Interviewer: The target is a DUF4279 domain-containing protein from Actinomycetes.

Target sequence: MPEDVTVDAFEPSTKWSAGSILITSRTVSPDEISERLRLLPDEQFERGSLTSPRNPSSARRDSNLWARKSGLGSDADLAEHVGALVQLVTGCRDELRLLSVDCDLKLFLGFSSDNGQGGCVLPAPLLAEIGALGFDVVFDLYHPPEVSGAWTW

Starting minibinder: MKDFIITGEPESDREAFLDAVLDDDGETVEIFIVGPAGLTSSVDIDVDADDPEEVLEALREQAEDVLERVGPSLPPSHRRVLERFARELLGL

Modelled complex:
């Protein structure tokens, strides 16, 4: 095995992580979600509202949206975001089960790094609790940016 | 002056996009970012602008400071779009 397969000159990388509880429903309103969970969202939108409120050409939302962030900065590890989110709702299992009849329940997890490398450890007990609470997990992953796209006036 | 809107085309239908919207008084631009899951971020930037060229120049002058101040609080999707906006449209 070649010695020089690749220990590139090691450089520190910057990572960005994010996590949110994301609950969507075509029928259950954001206010009802807040009342049943006894938890306030960081953002909410109603079905039919403009995705970009000041842009009348933007699409309209297909569903109600209720979202609560982890409260952690982007420099926290992804597992820390997950732990914080689970802690917010660990006492709400029965309410979440009832909501899941008409809502999609997701942990929406974002990750990027400046060199395209990275990961995290989700300990088995944390994974088990996520499943017991009834959440799907969505990974929103980004490699380093490439130049593309167009801007319009 | 309503309806000064600069929109970044998303690279796919699941990526974040950004609207930069000048307030009626010409003193504030709202950078409104919509993520692929419909999550949003909003950043207000003080400007003094009467037309699109003046808006772009004001944003260029402040873009590095805005990215440094706001970037750490943005999820990766939203940070990516803001960085692309700065690089591709503002020339940073």
């Amino acid at each position: 095995m070649p010695e020089d397969v690749t220990v590139d000159a090691f450089e520190p990388s910057t990572k960005w992580s994010a996590g949110s509880i994301l609950i969507t429903s075509r029928t259950v309103s954001p206010d009802e979600i807040s009342e049943r969970l006894r938890l306030l969202p960081d953002e909410q939108f109603e079905r039919g509202s403009l995705t970009s409120p000041r842009n009348p050409s933007s699409a309209r939302r297909d569903s109600n949206l209720w979202a609560r962030k982890s409260g952690l900065g982007s420099d926290a590890d992804l597992a820390e975001h997950v732990g914080a989110l689970v802690q917010l709702v660990t006492g709400c299992r029965d309410e979440l089960r009832l909501l899941s009849v008409d809502c999609d329940l997701k942990l929406f997890l974002g990750f990027s790094s400046d060199n395209g490398q990275g990961g995290c450890v989700l300990p088995a007990p944390l994974l088990a609790e996520i499943g017991a609470l009834g959440f799907d997990v969505v990974f929103d992953l980004y490699h380093p940016p490439e130049v593309s796209g167009a801007w319009t006036w | 002056m309503k309806d000064f809107i600069i929109t970044g085309e998303p690279e796919s239908d699941r990526e974040a996009f950004l609207d930069a919207v000048l307030d009626d008084d010409g003193e504030t631009v709202e950078i409104f970012i919509v993520g692929p899951a419909g999550l949003t971020s909003s950043v207000d930037i003080d400007v003094d602008a009467d037309d699109p060229e003046e808006v772009l120049e004001a944003l260029r002058e402040q873009a590095e400071d805005v990215l440094e101040r706001v970037g750490p609080s943005l999820p990766p999707s939203h940070r990516r779009v803001l960085e692309r906006f700065a690089r591709e449209l503002l020339g940073l």

Designer: Every structure here, and every gain, loss or neutral effect, is computed rather than measured.

Interviewer: What does Gly8Phe, in the binder's first strand, do?

Designer: Predicted binding is improved, and the mutation is carried forward. Neither glycine nor phenylalanine makes steady contact with the target, so any benefit is probably indirect. Elsewhere, the binder's Leu39 gains packing against the target's Phe108.

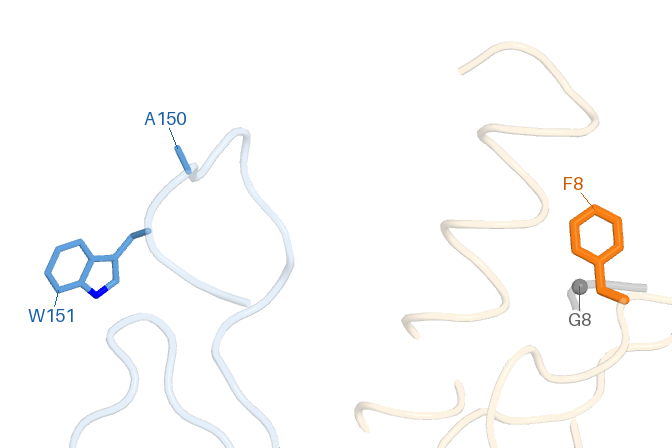
Gly8Phe near the target's Ala150 and Trp151, with the old side chain gray, the new one orange and target residues blue. Only one of the repeated predictions is pictured each time, with dashes for its possible hydrogen bonds; a bond that most other predictions lack is treated as absent in the text.

Interviewer: What about Phe32Glu with Leu74Met?

Designer: Predicted affinity falls sharply. Phe32, in the third strand, rests against the target's Ser52 and Pro53, while Leu74, in a loop, only grazes the target's Trp16. The variant has no reliable pose. Replacing a ring beside proline with a charge could be costly, but this pair alone cannot show that.

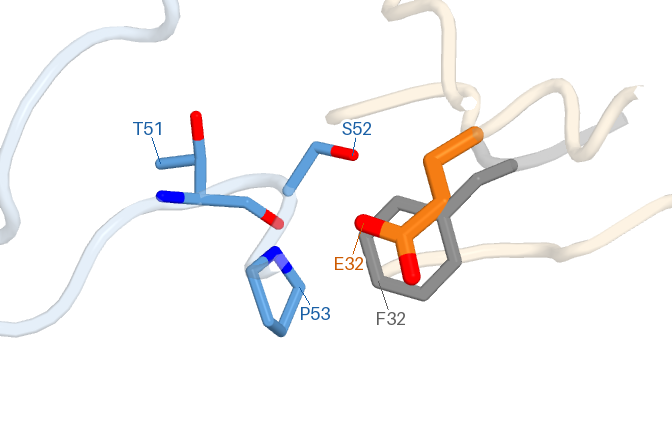
Phe32Glu with the target's Thr51, Ser52 and Pro53.

Interviewer: And Phe32Trp together with Thr40Leu?

Designer: Predicted binding is essentially unchanged, so the best design so far stays. The tryptophan lies against the target's Arg54 instead of Ser52 and Pro53. Thr40, in the fourth strand, hydrogen-bonds to the target's Glu43 and touches Phe45, whereas leucine makes no lasting contact. The binder adopts a different pose, so these mutations may not be harmless in the original one.

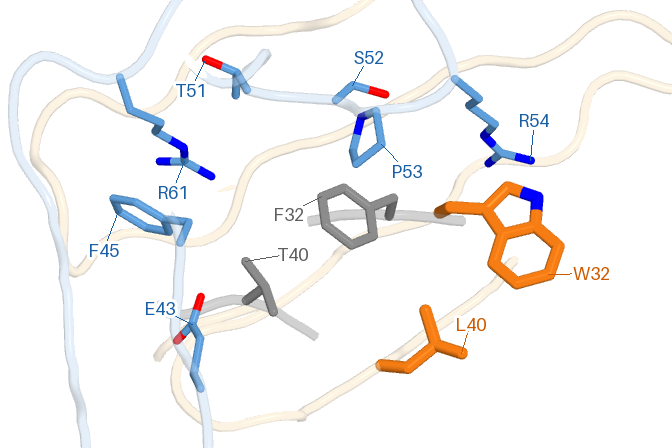
Phe32Trp and Thr40Leu with target residues including Glu43, Phe45, Pro53 and Arg54.

Interviewer: How do Asp19Thr and Leu22Phe, in the second strand, fare?

Designer: This variant is expected to be a weaker binder. Asp19 hydrogen-bonds to the target's Ser52 and Asn55, and threonine keeps only the bond to Ser52. The backbone hydrogen bond from the binder's Leu22 to the target's Arg54 also disappears. The binder's Asp3 gains a salt bridge with Arg54, apparently without making up the difference.

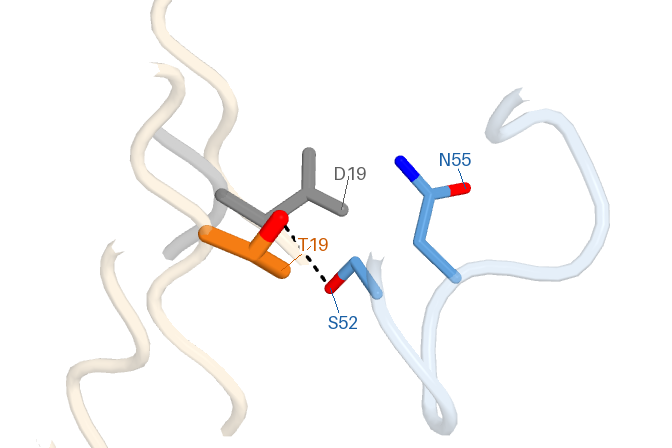
Asp19Thr with the target's Ser52 and Asn55.

Interviewer: What happens with Leu74Met alone?

Designer: Predicted affinity holds about level, and the mutation is not kept. Leucine's faint contact with the target's Trp16 becomes a backbone hydrogen bond, with no evident benefit. Since methionine is tolerated, Phe32Glu is the likelier cause of the earlier pair's loss.

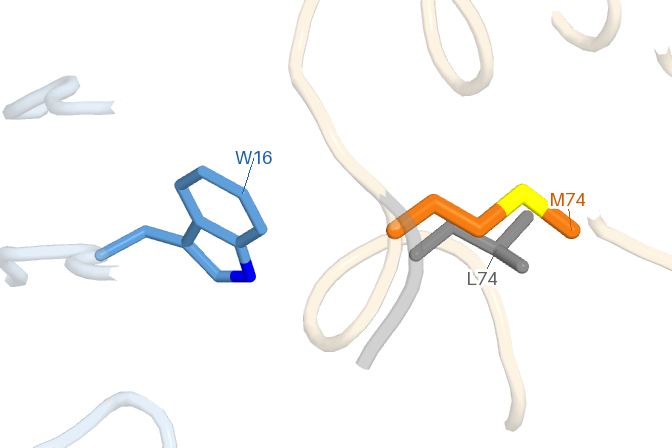
Leu74Met with the target's Trp16.

Interviewer: What about Leu39Met, in the fourth strand?

Designer: Predicted binding is about unchanged, so leucine stays. It packs against the target's Glu43 and Phe108, and methionine extends this to the target's Leu22 and Ala67. Either hydrophobic side chain seems to suit this largely nonpolar patch, and wider contact brings no clear advantage.

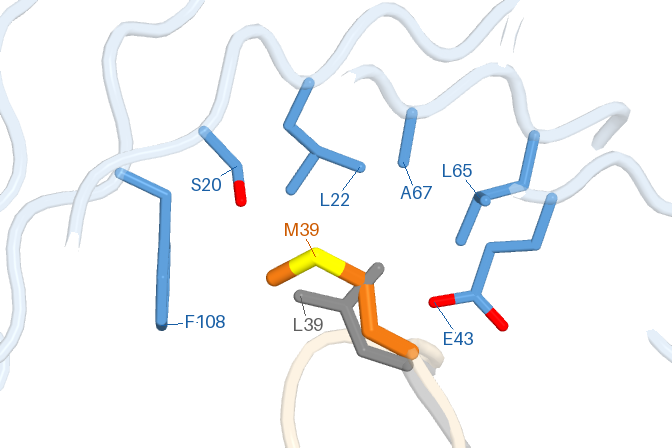
Leu39Met with target residues including Leu22, Glu43, Ala67 and Phe108.

Interviewer: Suppose Val21Gln is combined with Leu39Asn.

Designer: That is expected to be a much weaker binder, and its placement is uncertain. Val21, in the second strand, leans on the target's Arg54, and Leu39 covers the target's Glu43 and Phe108. Both become polar amides, which plausibly suit those packing roles poorly, though their effects cannot be separated.

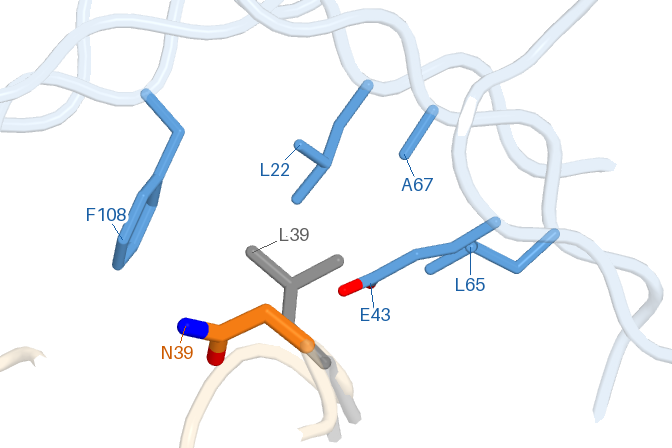
Leu39Asn with the target's Leu22, Glu43, Leu65, Ala67 and Phe108.

Interviewer: And Val21Leu with Pro72Lys?

Designer: Predicted binding is greatly reduced, with no dependable pose. Val21 packs against the target's Arg54, while Pro72, in the first helix, just brushes the target's Trp16. Leucine branches differently from valine, and lysine replaces a rigid ring with a flexible, charged chain. Either could be responsible.

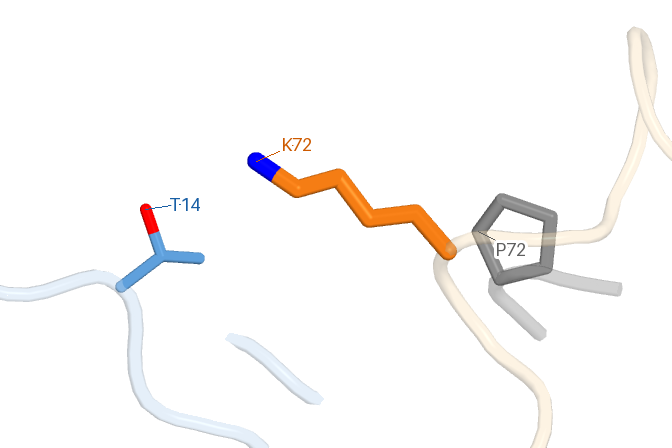
Pro72Lys with the target's Thr14.

Interviewer: What comes of Asp19His plus Val21Ala?

Designer: Predicted affinity falls a long way. Histidine still touches the target's Asn55 but loses aspartate's hydrogen bonds to it and to Ser52, and the short alanine hardly reaches the target's Arg54. The binder's Ile5 also leaves Asn55, although its Pro72 gains a backbone hydrogen bond to the target's Trp16. A looser grip on the target loop carrying Ser52 to Asn55 is a reasonable explanation.

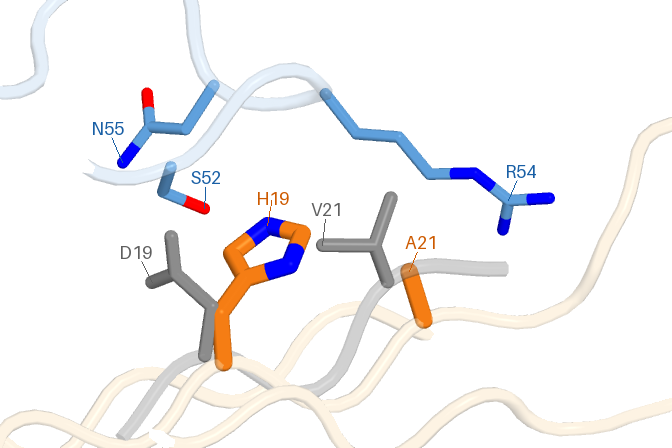
Asp19His and Val21Ala with the target's Ser52, Arg54 and Asn55.

Interviewer: How about Val21Ile with Glu83Ala?

Designer: Predicted affinity rises, and this becomes the best design so far. Isoleucine preserves valine's packing on the target's Arg54. In the second helix, Glu83 has no steady target contact, whereas alanine sits against the target's Trp151 and Trp153. The binder's Leu82 now meets Trp153, its Ala86 meets Trp151, and its Arg79 hydrogen-bonds to the target's Ser112. Removing a charged side chain may let the tryptophans settle onto the helix, though isoleucine could share the credit.

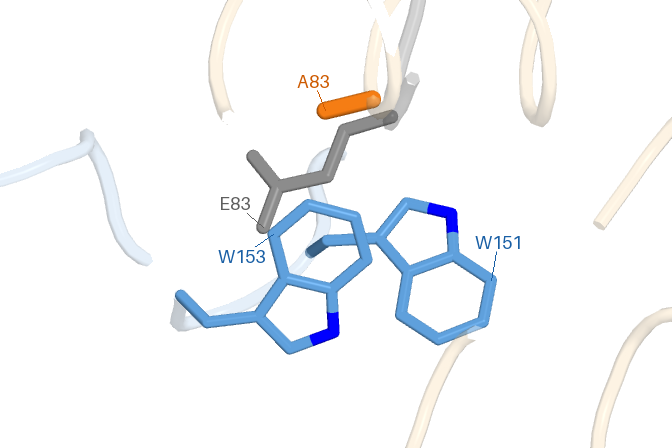
Glu83Ala with the target's Trp151 and Trp153.

Interviewer: From there, what do Glu30Gln and Arg80Met do?

Designer: Predicted binding is severely reduced, and the model cannot place the binder with confidence. Glu30, in the third strand, forms a salt bridge with the target's Arg54. Arg80, in the second helix, hydrogen-bonds to the backbone of the target's His143. Glutamine lacks the charge and methionine lacks the side-chain donors, so either loss could matter.

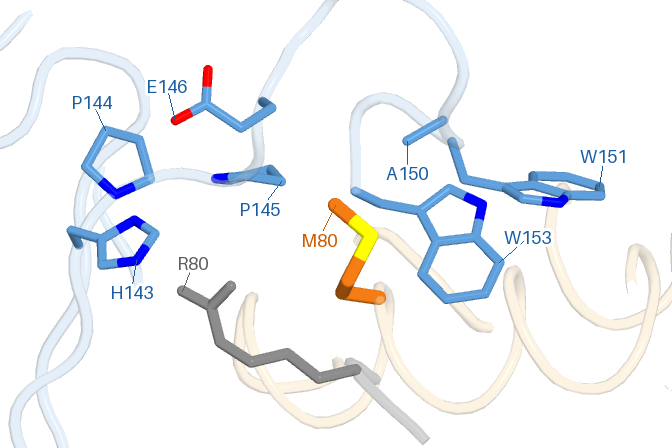
Arg80Met, laid onto the earlier design's pose, with target residues including His143, Pro144 and Pro145.

Interviewer: What about Leu74Gln?

Designer: Predicted affinity drops steeply, and no convincing pose emerges. Leucine scarcely contacts the target's Trp16, so the interface doesn't explain this. Given that methionine is tolerated, the binder may need a hydrophobic residue here to hold its own shape.

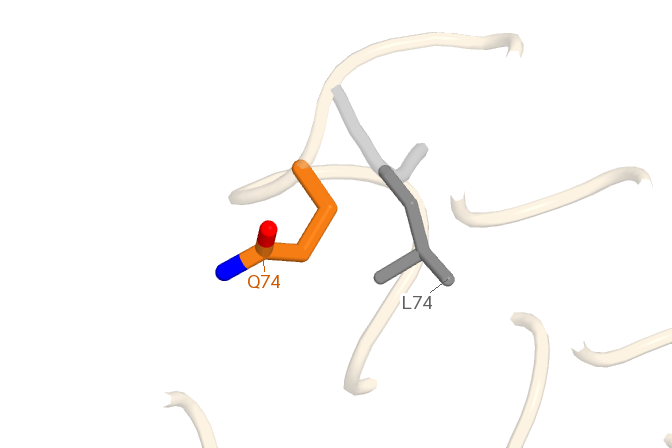
Leu74Gln, with no target residue close enough to be drawn.

Interviewer: And Pro75Phe alongside Arg80Ile?

Designer: The result is expected to be a far weaker binder, with an unresolved pose. Pro75, in the loop before the second helix, lies against the target's Trp16, and phenylalanine is bulkier and leaves the backbone freer. Isoleucine cannot reproduce Arg80's hydrogen bond to the target's His143. Both are plausible causes.

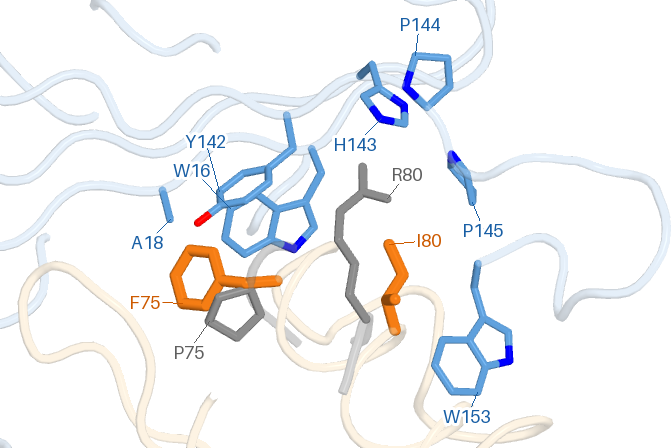
Pro75Phe and Arg80Ile, laid onto the earlier design's pose, with target residues including Trp16, Tyr142 and His143.

Interviewer: What does Ala37Ile do by itself?

Designer: Predicted binding is strongly reduced. Ala37 sits in a loop against the target's Phe108, and with isoleucine the binder has no trustworthy placement. There may be room for little more than a methyl group, or the loop may not accommodate a branched residue.

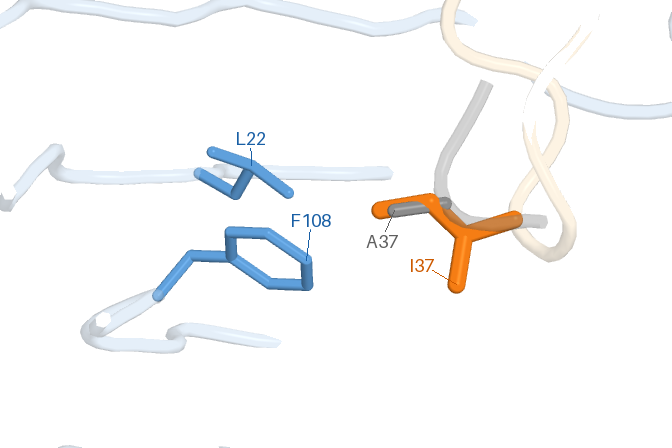
Ala37Ile with the target's Leu22 and Phe108.

Interviewer: How do Asp19Gly and Arg80His turn out?

Designer: Predicted affinity falls heavily. Glycine gives up aspartate's bonds to the target's Ser52 and Asn55, and histidine packs against the target's Tyr142 instead of bonding to His143. The binder's Pro72, Pro75 and Ala83 lose contact with the target's Trp153, Trp16 and Trp151, respectively. New contacts from the binder's Asp3, Phe17 and Leu39 evidently do not compensate.

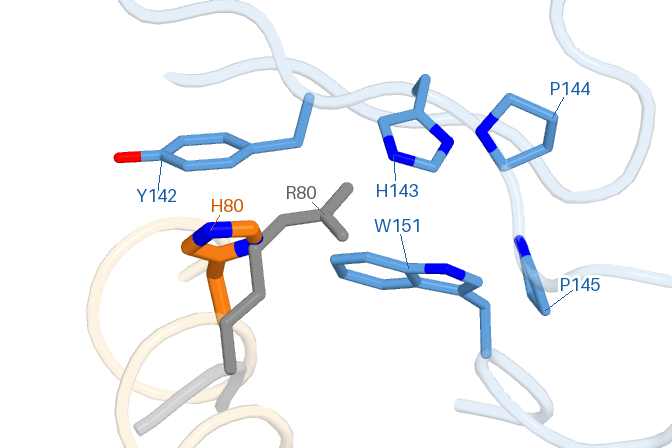
Arg80His with target residues including Tyr142, His143 and Trp151.

Interviewer: What if the charge is kept, with Asp19Glu?

Designer: Predicted binding is reduced. Glutamate retains the hydrogen bonds to the target's Ser52 and Asn55, but the binder's Ile5 no longer touches Asn55. The longer side chain may nudge that target loop, suggesting that length matters as well as bonding ability.

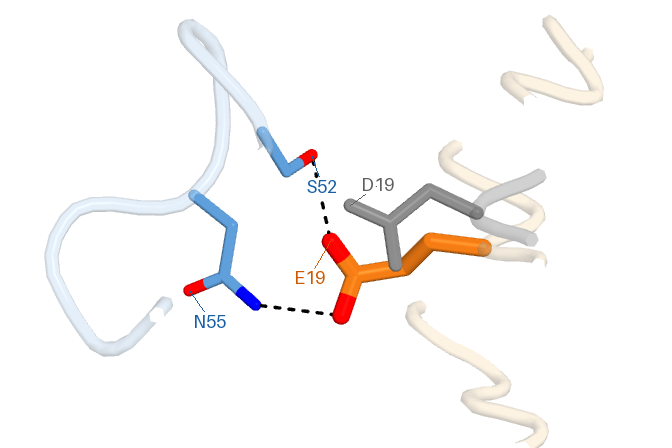
Asp19Glu with the target's Ser52 and Asn55.

Interviewer: And Arg14Val?

Designer: It is expected to be a much weaker binder, and its pose is in doubt. In the best design so far, Arg14 reaches from a loop to form a salt bridge with the target's Asp140 and a hydrogen bond with Tyr142. Short, nonpolar valine can make neither, which probably accounts for the loss.

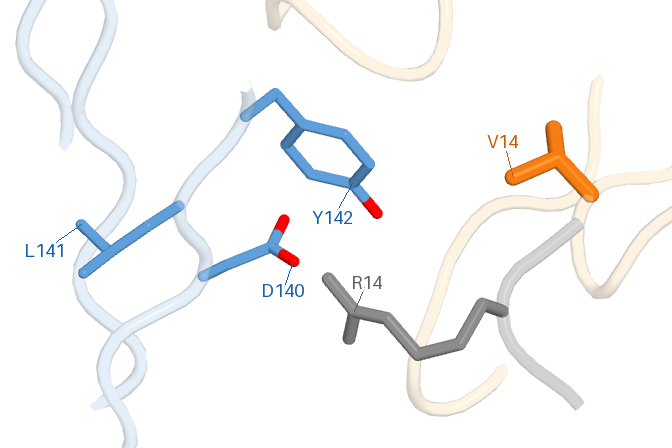
Arg14Val, laid onto the earlier design's pose, with the target's Asp140, Leu141 and Tyr142.

Interviewer: Which design is best overall?

Designer: The one carrying Gly8Phe, Val21Ile and Glu83Ala. Its interface is modelled with confidence, and its predicted binding is improved over the start.

Final sequence: MKDFIITFEPESDREAFLDAILDDDGETVEIFIVGPAGLTSSVDIDVDADDPEEVLEALREQAEDVLERVGPSLPPSHRRVLARFARELLGL

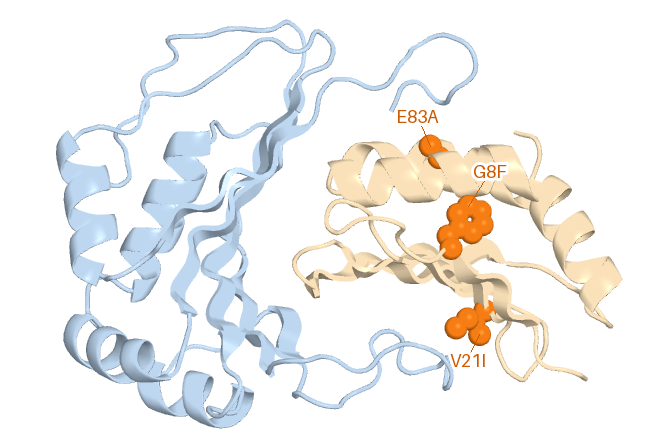
The final complex, with the target pale blue, the binder pale orange and side chains that differ from the start as orange spheres.

Interviewer: What does this target want from a binder?

Designer: The predictions favor a close fit around the target's Ser52 to Asn55 loop. The binder supplies a short carboxylate at Asp19, branched packing at Ile21, a salt bridge from Glu30 and an aromatic ring at Phe32. Against the target's Phe108, they favor a small residue at binder position 37 and leucine or methionine at 39.

They also favor the binder's Arg14 reaching the target's Asp140 and Tyr142, and a nonpolar helix face, including Leu82, Ala83 and Ala86, for the target's Trp151 and Trp153. The binder's Arg80 and its prolines at 72 and 75 look worth keeping, though they are only changed in pairs. Phe8 helps for reasons that remain unclear.

The clearest things to avoid in the binder are bulk at 37, a polar residue at 74, lengthening Asp19 and swapping Arg14 for a short hydrophobic residue. Extra contacts alone are not enough to raise predicted affinity.